Engineer: The site on this bacterial ketosteroid isomerase mixes greasy side chains with acids, amides and exposed backbone. How does a nanobody cover the oily parts without stranding polar groups away from water?

The target is: MDTKIRLLEALYDRFNARDIDGVLASLTDDVAWANGMEGGHVHGPEAIRAYWTHQWSVIDPRVEPVGFHRRDGETVRVDVRQIVHDLKGTLLADAVVGHVFQFRGGKVARFDIEEA

The starting nanobody is: EVQLLESGGGLVQPGGSLRLSCAASGRSGYIFGWAWFRQAPGKERELVSEIIIGGPPNYADSVKGRFTISRDNSKNTLYLQMNSLKPEDTAVYYCNALYVSRDDSYYYWGQGTLVTVSS

Predicted complex (target, then binder):
Amino acid sequence: MDTKIRLLEALYDRFNARDIDGVLASLTDDVAWANGMEGGHVHGPEAIRAYWTHQWSVIDPRVEPVGFHRRDGETVRVDVRQIVHDLKGTLLADAVVGHVFQFRGGKVARFDIEEA
Amino acid sequence: EVQLLESGGGLVQPGGSLRLSCAASGRSGYIFGWAWFRQAPGKERELVSEIIIGGPPNYADSVKGRFTISRDNSKNTLYLQMNSLKPEDTAVYYCNALYVSRDDSYYYWGQGTLVTVSS
């Protein structure tokens, strides 16, 4: 069984459950995490915590992995259905996007967003 | 109140290039997505390109490979680089932005900028 894929499945479950601490435990201290709201990257677990706290104050995203693809030994691409509502429940987006995770030492060191 | 101001339209020969800009002003708020639409005479408004949170830019098939959407968050400005222009690209181009706050989400539109591609 692929340990990296299991980690990512749990990561998406924890994100959808708003379990910030659970997600951050799987990340390296120097992680670079794509800022899907503003572009660029946020760096480190505490910056990611702030980014998600702000995100959830204005939108309600749900992310559902629908496909996993190994690119190399340390890189996994995930096709993700991203469903986003505003806080009143209005649907803002429902689309498949590409998530690319780079691992180091069994943890996520970088996250990027690509075309589906 | 948000205002979107498009600029950069004009008359250009086929094969030419133009760069459109759309500057947002009025209130601070979170822009969930940006888009360019266009409307040719006698046609319905159509999506040209968009950038939505959590995803890469998307393009209409008719402009893919020729047009590039981009944004500058420090200036709250959206751009459309239009290369290899064709007569069928002639239209009024509109900027569109979806603002989201804790209480509301709203779509805002610019007044449009005319692009004419003609010999």
């Amino acid at each position: 069984m692929d340990t990296k894929i299991r980690l990512l499945e749990a990561l998406y479950d924890r994100f959808n459950a708003r379990d910030i601490d659970g997600v951050l435990a799987s990340l390296t201290d120097d992680v670079a995490w794509a800022n899907g709201m503003e572009g660029g990257h946020v760096h480190g677990p505490e910056a990611i915590r702030a980014y998600w706290t702000h995100q959830w104050s204005v939108i309600d995203p749900r992310v559902e992995p629908v496909g996993f693809h190994r690119r190399d030994g340390e890189t996994v691409r995930v096709d993700v259905r991203q469903i986003v509502h505003d806080l009143k429940g209005t649907l803002l987006a429902d689309a498949v996007v590409g998530h690319v995770f780079q691992f180091r030492g069994g943890k996520v060191a970088r996250f990027d967003i690509e075309e589906a | 109140e948000v205002q979107l101001l498009e600029s950069g339209g004009g008359l250009v020969q086929p094969g030419g290039s133009l760069r459109l800009s759309c500057a947002a002003s009025g209130r601070s708020g979170y822009i969930f997505g940006w888009a360019w639409f266009r409307q040719a005479p006698g046609k319905e408004r159509e999506l040209v390109s968009e950038i939505i949170i959590g995803g890469p830019p998307n393009y209409a098939d008719s402009v893919k490979g020729r047009f590039t959407i981009s944004r500058d968050n420090s200036k709250n400005t959206l751009y459309l680089q239009m290369n290899s222009l064709k007569p069928e690209d002639t239209a009024v181009y509109y900027c569109n932005a979806l603002y989201v706050s804790r209480d509301d989400s709203y779509y805002y539109w610019g007044q449009g900028t005319l692009v004419t591609v003609s010999s």

Analyst: Swaps let us probe that, though every structure and outcome here is a model's prediction, with nothing measured. Numbering runs sequentially along each chain, without an antibody scheme.

Engineer: The first mutant is I31E with P56R. Binder Ile31 grazes target Met37, and Pro56 in CDR2 rests against target Glu114 and Glu115. How does binding shift?

Analyst: Sharply downward in the prediction, with no reliable pose. Arginine near two glutamates sounds attractive, but exposed charges may gain little over water. Either swap could be responsible.

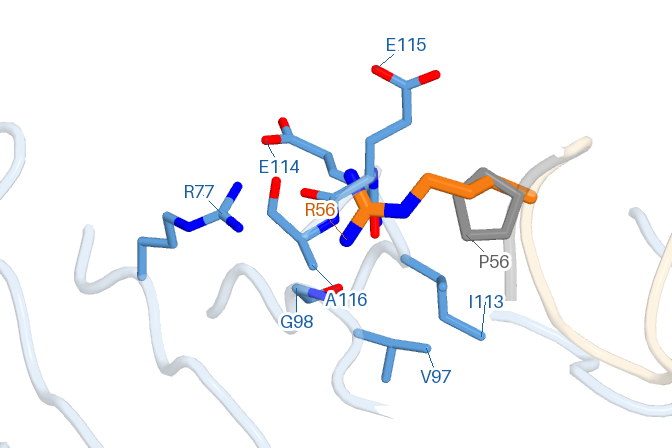
P56R laid onto the earlier pose near target Glu114 and Glu115, with the old side chain gray, the new one orange and the target blue. The close-ups each come from a single predicted structure, whose polar contacts are dashed; the text counts only contacts that most of the models share.

Engineer: In CDR3, Leu98 brushes target Leu92, while Val100 sits against target Val58, Ile59 and Leu92. Do L98W and V100I weaken or strengthen the grip?

Analyst: They weaken the predicted grip, and the pose becomes uncertain. Both add bulk, so crowding is plausible.

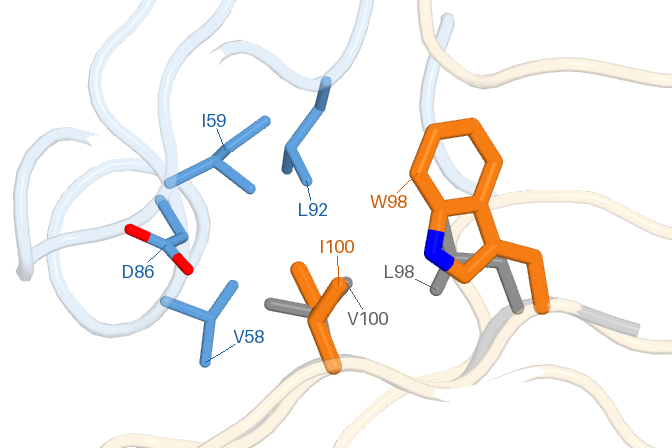
V100I and L98W with target Val58, Ile59 and Leu92.

Engineer: Phe32 in CDR1 covers target Ile59, Val84, Leu92 and Ala93. Arg102 in CDR3 skims target Ser57, Val58 and Leu87. How would F32M with R102Y change engagement?

Analyst: Predicted engagement is about unchanged, so we keep the starting design. Met32 moves to target Met37 and Val58, and Tyr102 stays peripheral. Binder Ile53 and Leu98 pick up target Val84 and Leu92, perhaps compensating for the missing ring.

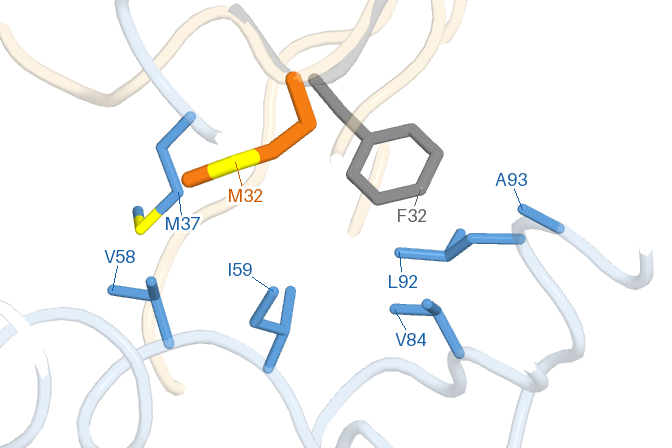
F32M among target Met37, Val58, Ile59 and Val84.

Engineer: Take I31T with V100L, changing the binder's light touch on Met37 and its hydrophobic CDR3 contact. Keep, gain or lose binding?

Analyst: Likely to lose it, with no trustworthy pose. Leucine is greasy too, so shape may matter, though Thr31 could be the cause.

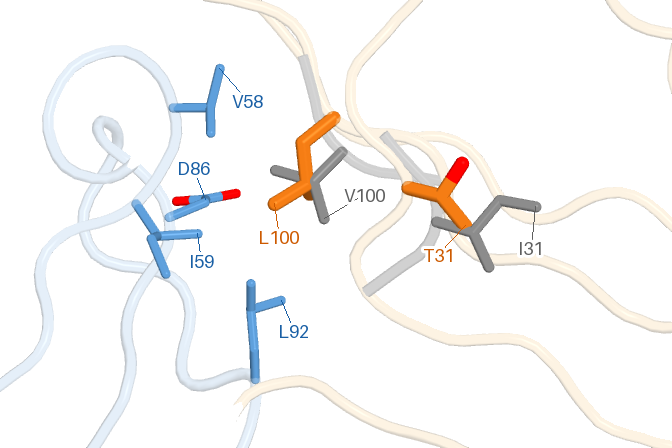
V100L and I31T with target Val58, Ile59 and Leu92.

Engineer: Tyr30 in CDR1 lies against target Met37 and Glu38 and hydrogen-bonds to the Met37 backbone. Gain, loss or no change from Y30N plus V100K at the CDR3 contact?

Analyst: A large predicted loss, without a settled pose. Removing a ring and putting charge against a hydrophobic patch could both hurt.

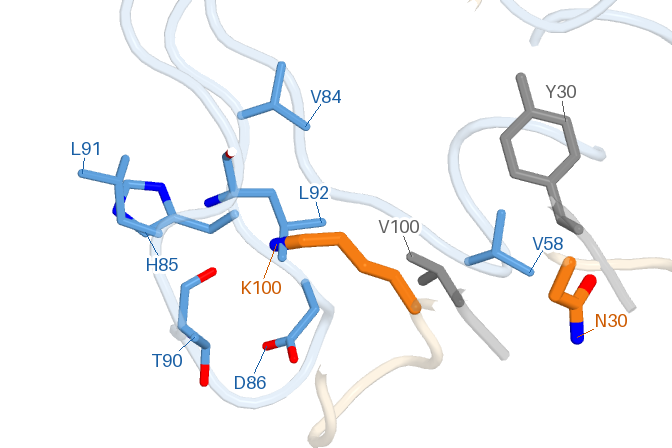
Y30N and V100K laid onto the earlier pose near target Val58, Val84 and Leu92.

Engineer: F32D with R102M replaces the binder's ring over Val84 and its peripheral arginine. Should I worry?

Analyst: Yes, binding is predicted to worsen greatly, and no convincing pose emerges. I suspect aspartate, which would shed water without finding a polar partner among those hydrophobic side chains.

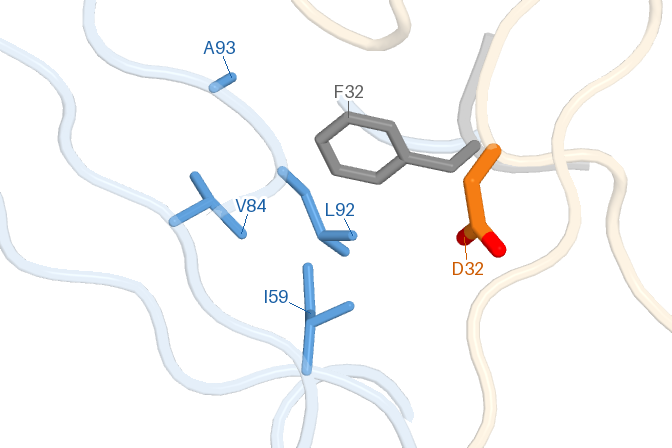
F32D laid onto the earlier pose beside target Ile59, Val84, Leu92 and Ala93.

Engineer: Now S101A with R102M. Both CDR3 residues only graze the target around Val58. Does binding shift?

Analyst: Downward, in the model, with an uncertain pose. Such faint contacts don't explain it. It also means Met102 may share the blame in the previous mutant.

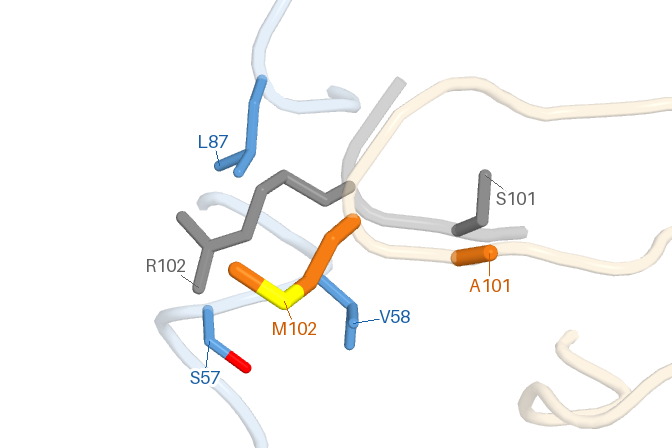
R102M and S101A near target Ser57, Val58 and Leu87.

Engineer: L98Y alone replaces the leucine brushing target Leu92. Weaker or stronger grip?

Analyst: Weaker, as predicted, with no dependable pose. Along with the tryptophan mutant, this suggests aromatic bulk fits poorly here.

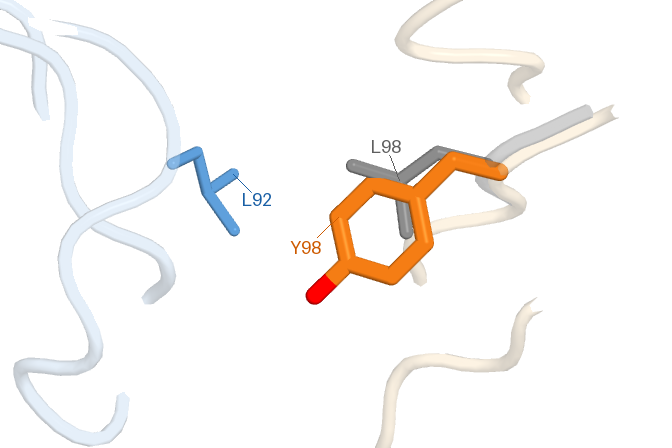
L98Y beside target Leu92.

Engineer: Gly54 in CDR2 makes a backbone-to-backbone hydrogen bond with target Gly36. What does G54N do to engagement?

Analyst: It leaves modelled engagement about the same and isn't retained. Asn54 rests on Gly36 without that bond, so there seems to be room for a side chain.

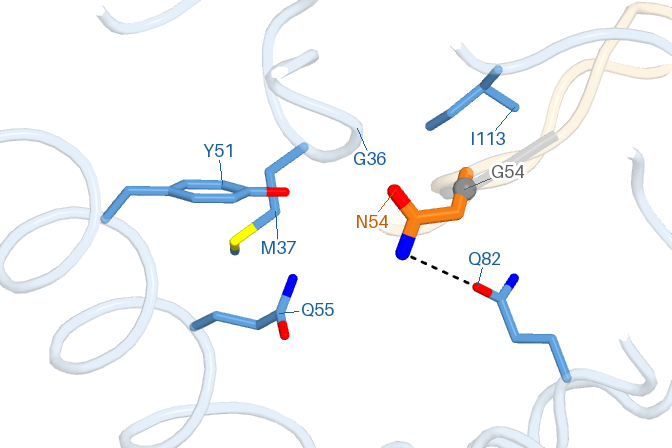
G54N near target Gly36, Tyr51 and Gln55.

Engineer: Y30F removes the hydroxyl from the binder's ring at Met37, and P56Y replaces the proline against Glu114 and Glu115. Keep, gain or lose?

Analyst: Likely to gain, and this becomes the working design. Phe30 gives up the hydrogen bond and contacts target Met37 and Val58, while Tyr56 lies against both glutamates. Greasier packing or a broader ring surface could help, but the pair doesn't separate them.

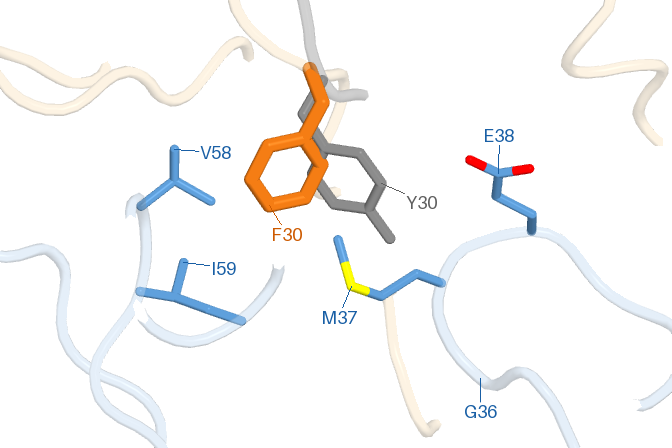
Y30F near target Met37, Glu38 and Val58.

Engineer: Binder Phe32 still covers its patch, and Val100 now touches target Ile59 and Leu92. Gain, loss or no change from F32D with V100L?

Analyst: A large computed loss, with no reliable pose. Both mutants carrying Asp32 fare badly, consistent with a cost for burying charge, though neither isolates it.

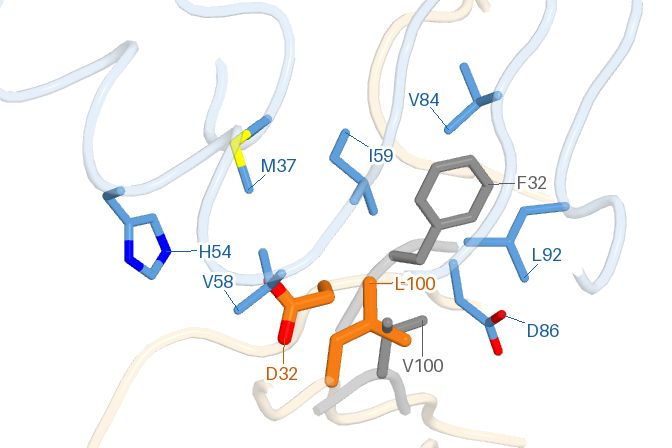
V100L and F32D with target Ile59, Val84 and Leu92.

Engineer: V100I alone adds one carbon at that same contact. Any cause for concern?

Analyst: Yes, predicted binding worsens. Ile100 keeps target Leu92 but trades Ile59 for Val58, and binder Ser105 loses its hydrogen bond to target Asp86. Despite new contacts elsewhere, the extra bulk may displace CDR3.

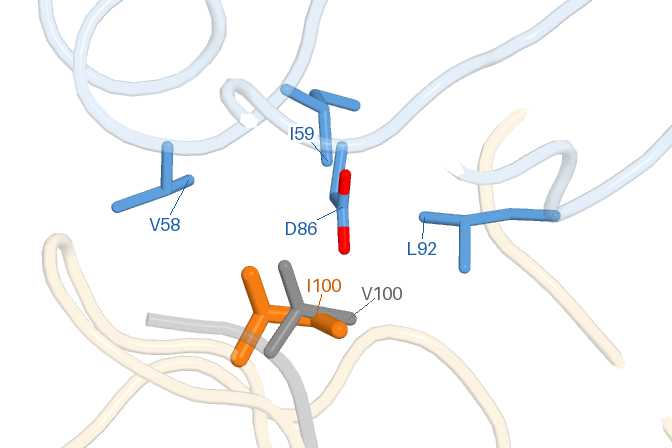
V100I among target Val58, Ile59, Asp86 and Leu92.

Engineer: And V100N, putting an amide where valine meets Ile59 and Leu92? Which way does binding shift?

Analyst: Far downward in the prediction, leaving no credible pose. Asparagine is close in size but polar, so this spot appears to need both valine's shape and its hydrophobicity.

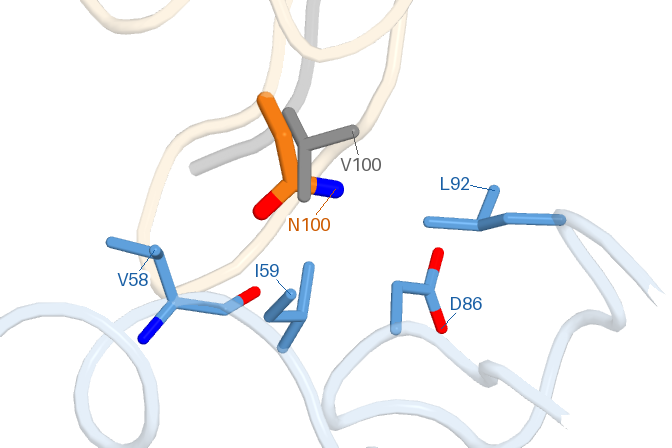
V100N beside target Ile59 and Leu92.

Engineer: Binder Gly54 bonds to the Gly36 backbone, and Ser105 in CDR3 touches and hydrogen-bonds to target Asp86. Do G54S and S105N weaken or strengthen the grip?

Analyst: They weaken the predicted grip. Both hydrogen bonds survive, so the contacts offer no explanation.

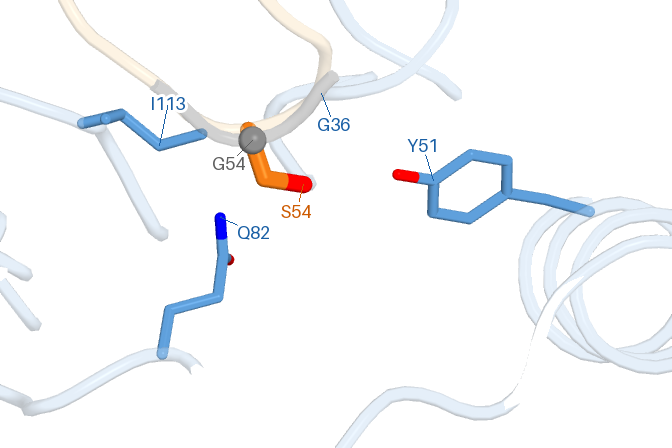
G54S near target Gly36, Tyr51 and Gln82.

Engineer: Gly55 in CDR2 hardly reaches target Gln82, Val97 and Ile113. How would G55Y change engagement?

Analyst: It strengthens predicted engagement greatly and joins the working design. Tyr55 lies across target Gln82, Ala93 and Ala95 and hydrogen-bonds to the Gln82 backbone, although binder Ile53 loses its bond to that residue. The ring probably fills space left empty by glycine, and the small alanines let it sit close.

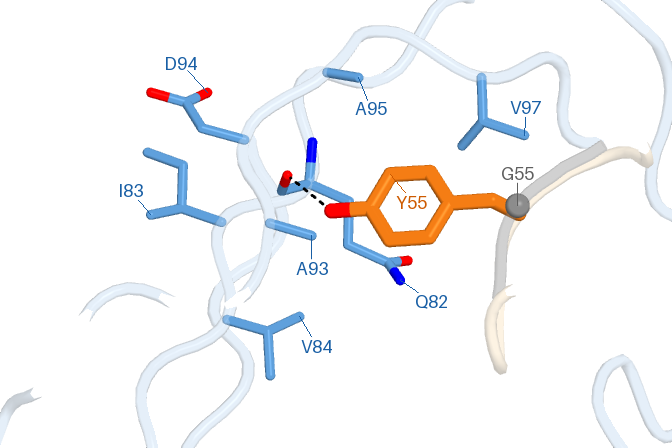
G55Y against target Gln82, Ala93 and Ala95.

Engineer: Binder Phe30 now contacts target His54, Gln55, Val58 and Ile59, and the Gly54 backbone bonds to target Gln82. Does F30L with G54D keep, gain or lose binding?

Analyst: Likely to gain, so both carry forward. Leu30 settles on target Met37 and Val58. Asp54 keeps the Gln82 bond and adds hydrogen bonds to target Tyr51, Gln55 and the Gly36 backbone. Framework Lys64 also gains a salt bridge to target Glu115. Those polar partners may repay the acid's loss of water, but Leu30 could contribute too.

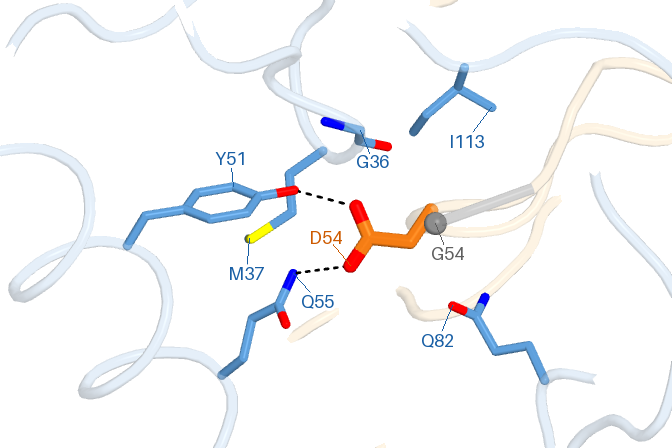
G54D among target Gly36, Tyr51, Gln55 and Gln82.

Engineer: Y56P restores proline where the binder's ring meets Glu114 and Glu115, and S101T changes the serine grazing Val58. Gain, loss or no change?

Analyst: A large predicted loss. Pro56 touches both glutamates and target Val97, and Thr101 remains marginal. But the Asp54 bond to Gln82 and the Lys64 salt bridge disappear, suggesting CDR2 sits differently.

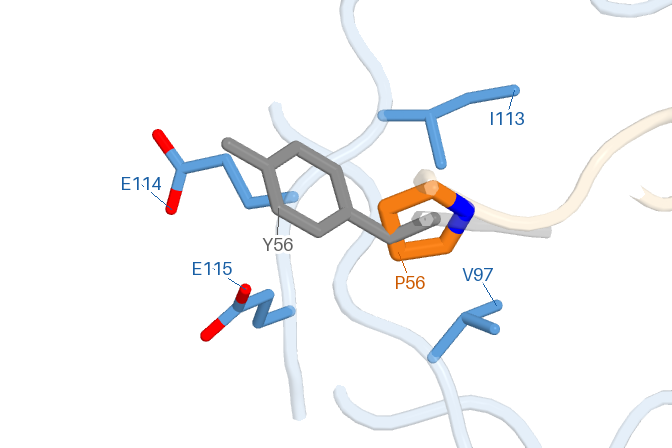
Y56P near target Val97, Glu114 and Glu115.

Engineer: Pair that same Y56P with G33S, at a CDR1 glycine with no steady target contact. Should I worry?

Analyst: Yes, binding is predicted to worsen greatly. Ser33 makes no lasting contact, and the same bond and salt bridge vanish. The shared proline is the likely cause, perhaps because it constrains the remodelled loop.

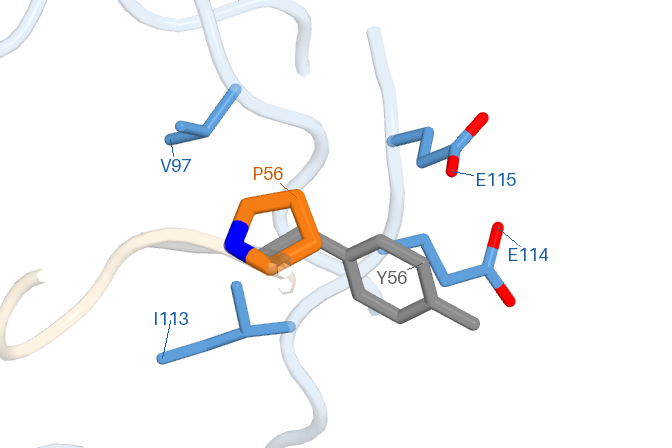
Y56P with target Val97, Ile113, Glu114 and Glu115.

Engineer: S101T and S105T add methyl groups to the binder's serines by Val58 and Asp86. How does binding shift?

Analyst: Downward, by the model. Thr101 still only grazes Val58, and Thr105 keeps the Asp86 bond but loses the packing. Binder Val100 leaves target Leu92, and Asp103 loses its backbone bond to target Lys88. Branching may disturb the loop's shape.

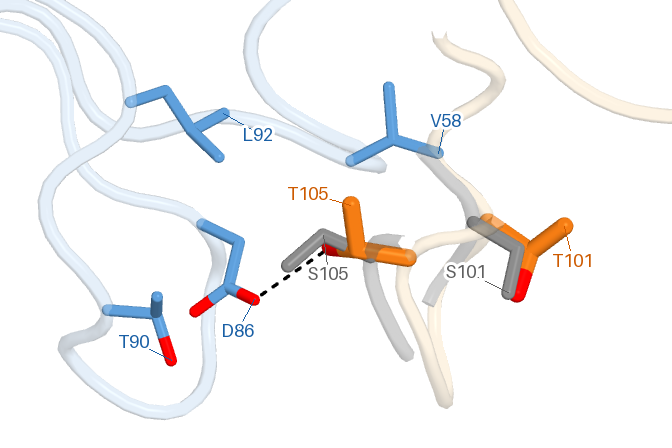
S105T and S101T near target Val58, Asp86 and Leu92.

Engineer: Which design comes out best overall?

Analyst: The working design with Y30L, G54D, G55Y and P56Y. It has a confidently modelled interface and far better predicted binding than the start.

Its sequence is: EVQLLESGGGLVQPGGSLRLSCAASGRSGLIFGWAWFRQAPGKERELVSEIIIDYYPNYADSVKGRFTISRDNSKNTLYLQMNSLKPEDTAVYYCNALYVSRDDSYYYWGQGTLVTVSS

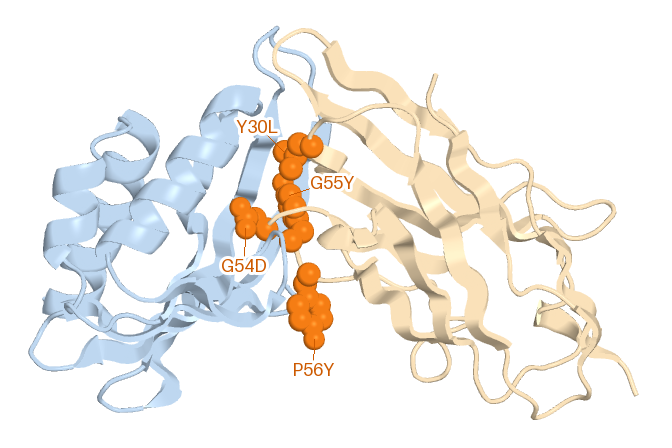
The final complex, with the target pale blue, the binder pale orange and the changed side chains as orange spheres.

Engineer: So what does this target want from a binder?

Analyst: The predictions favor hydrophobic side chains over target Met37, Val58, Ile59, Val84 and Leu92: leucine at binder position 30, phenylalanine or possibly methionine at 32, and valine at 100. In CDR2, the clearest gain is Tyr55 against the target's strands, flanked by Asp54 among hydrogen-bond donors and Tyr56 along the glutamates. Binder Ser105 and the Asp103 backbone hold the target's Asp86 and Lys88, while framework Lys64, Arg71 and Asn73 add polar contacts.

They disfavor charge at 32, larger or polar residues at 100, aromatics at 98, and proline at 56 in the remodelled loop. The models reward added bulk where there is room, and charge where polar partners are waiting.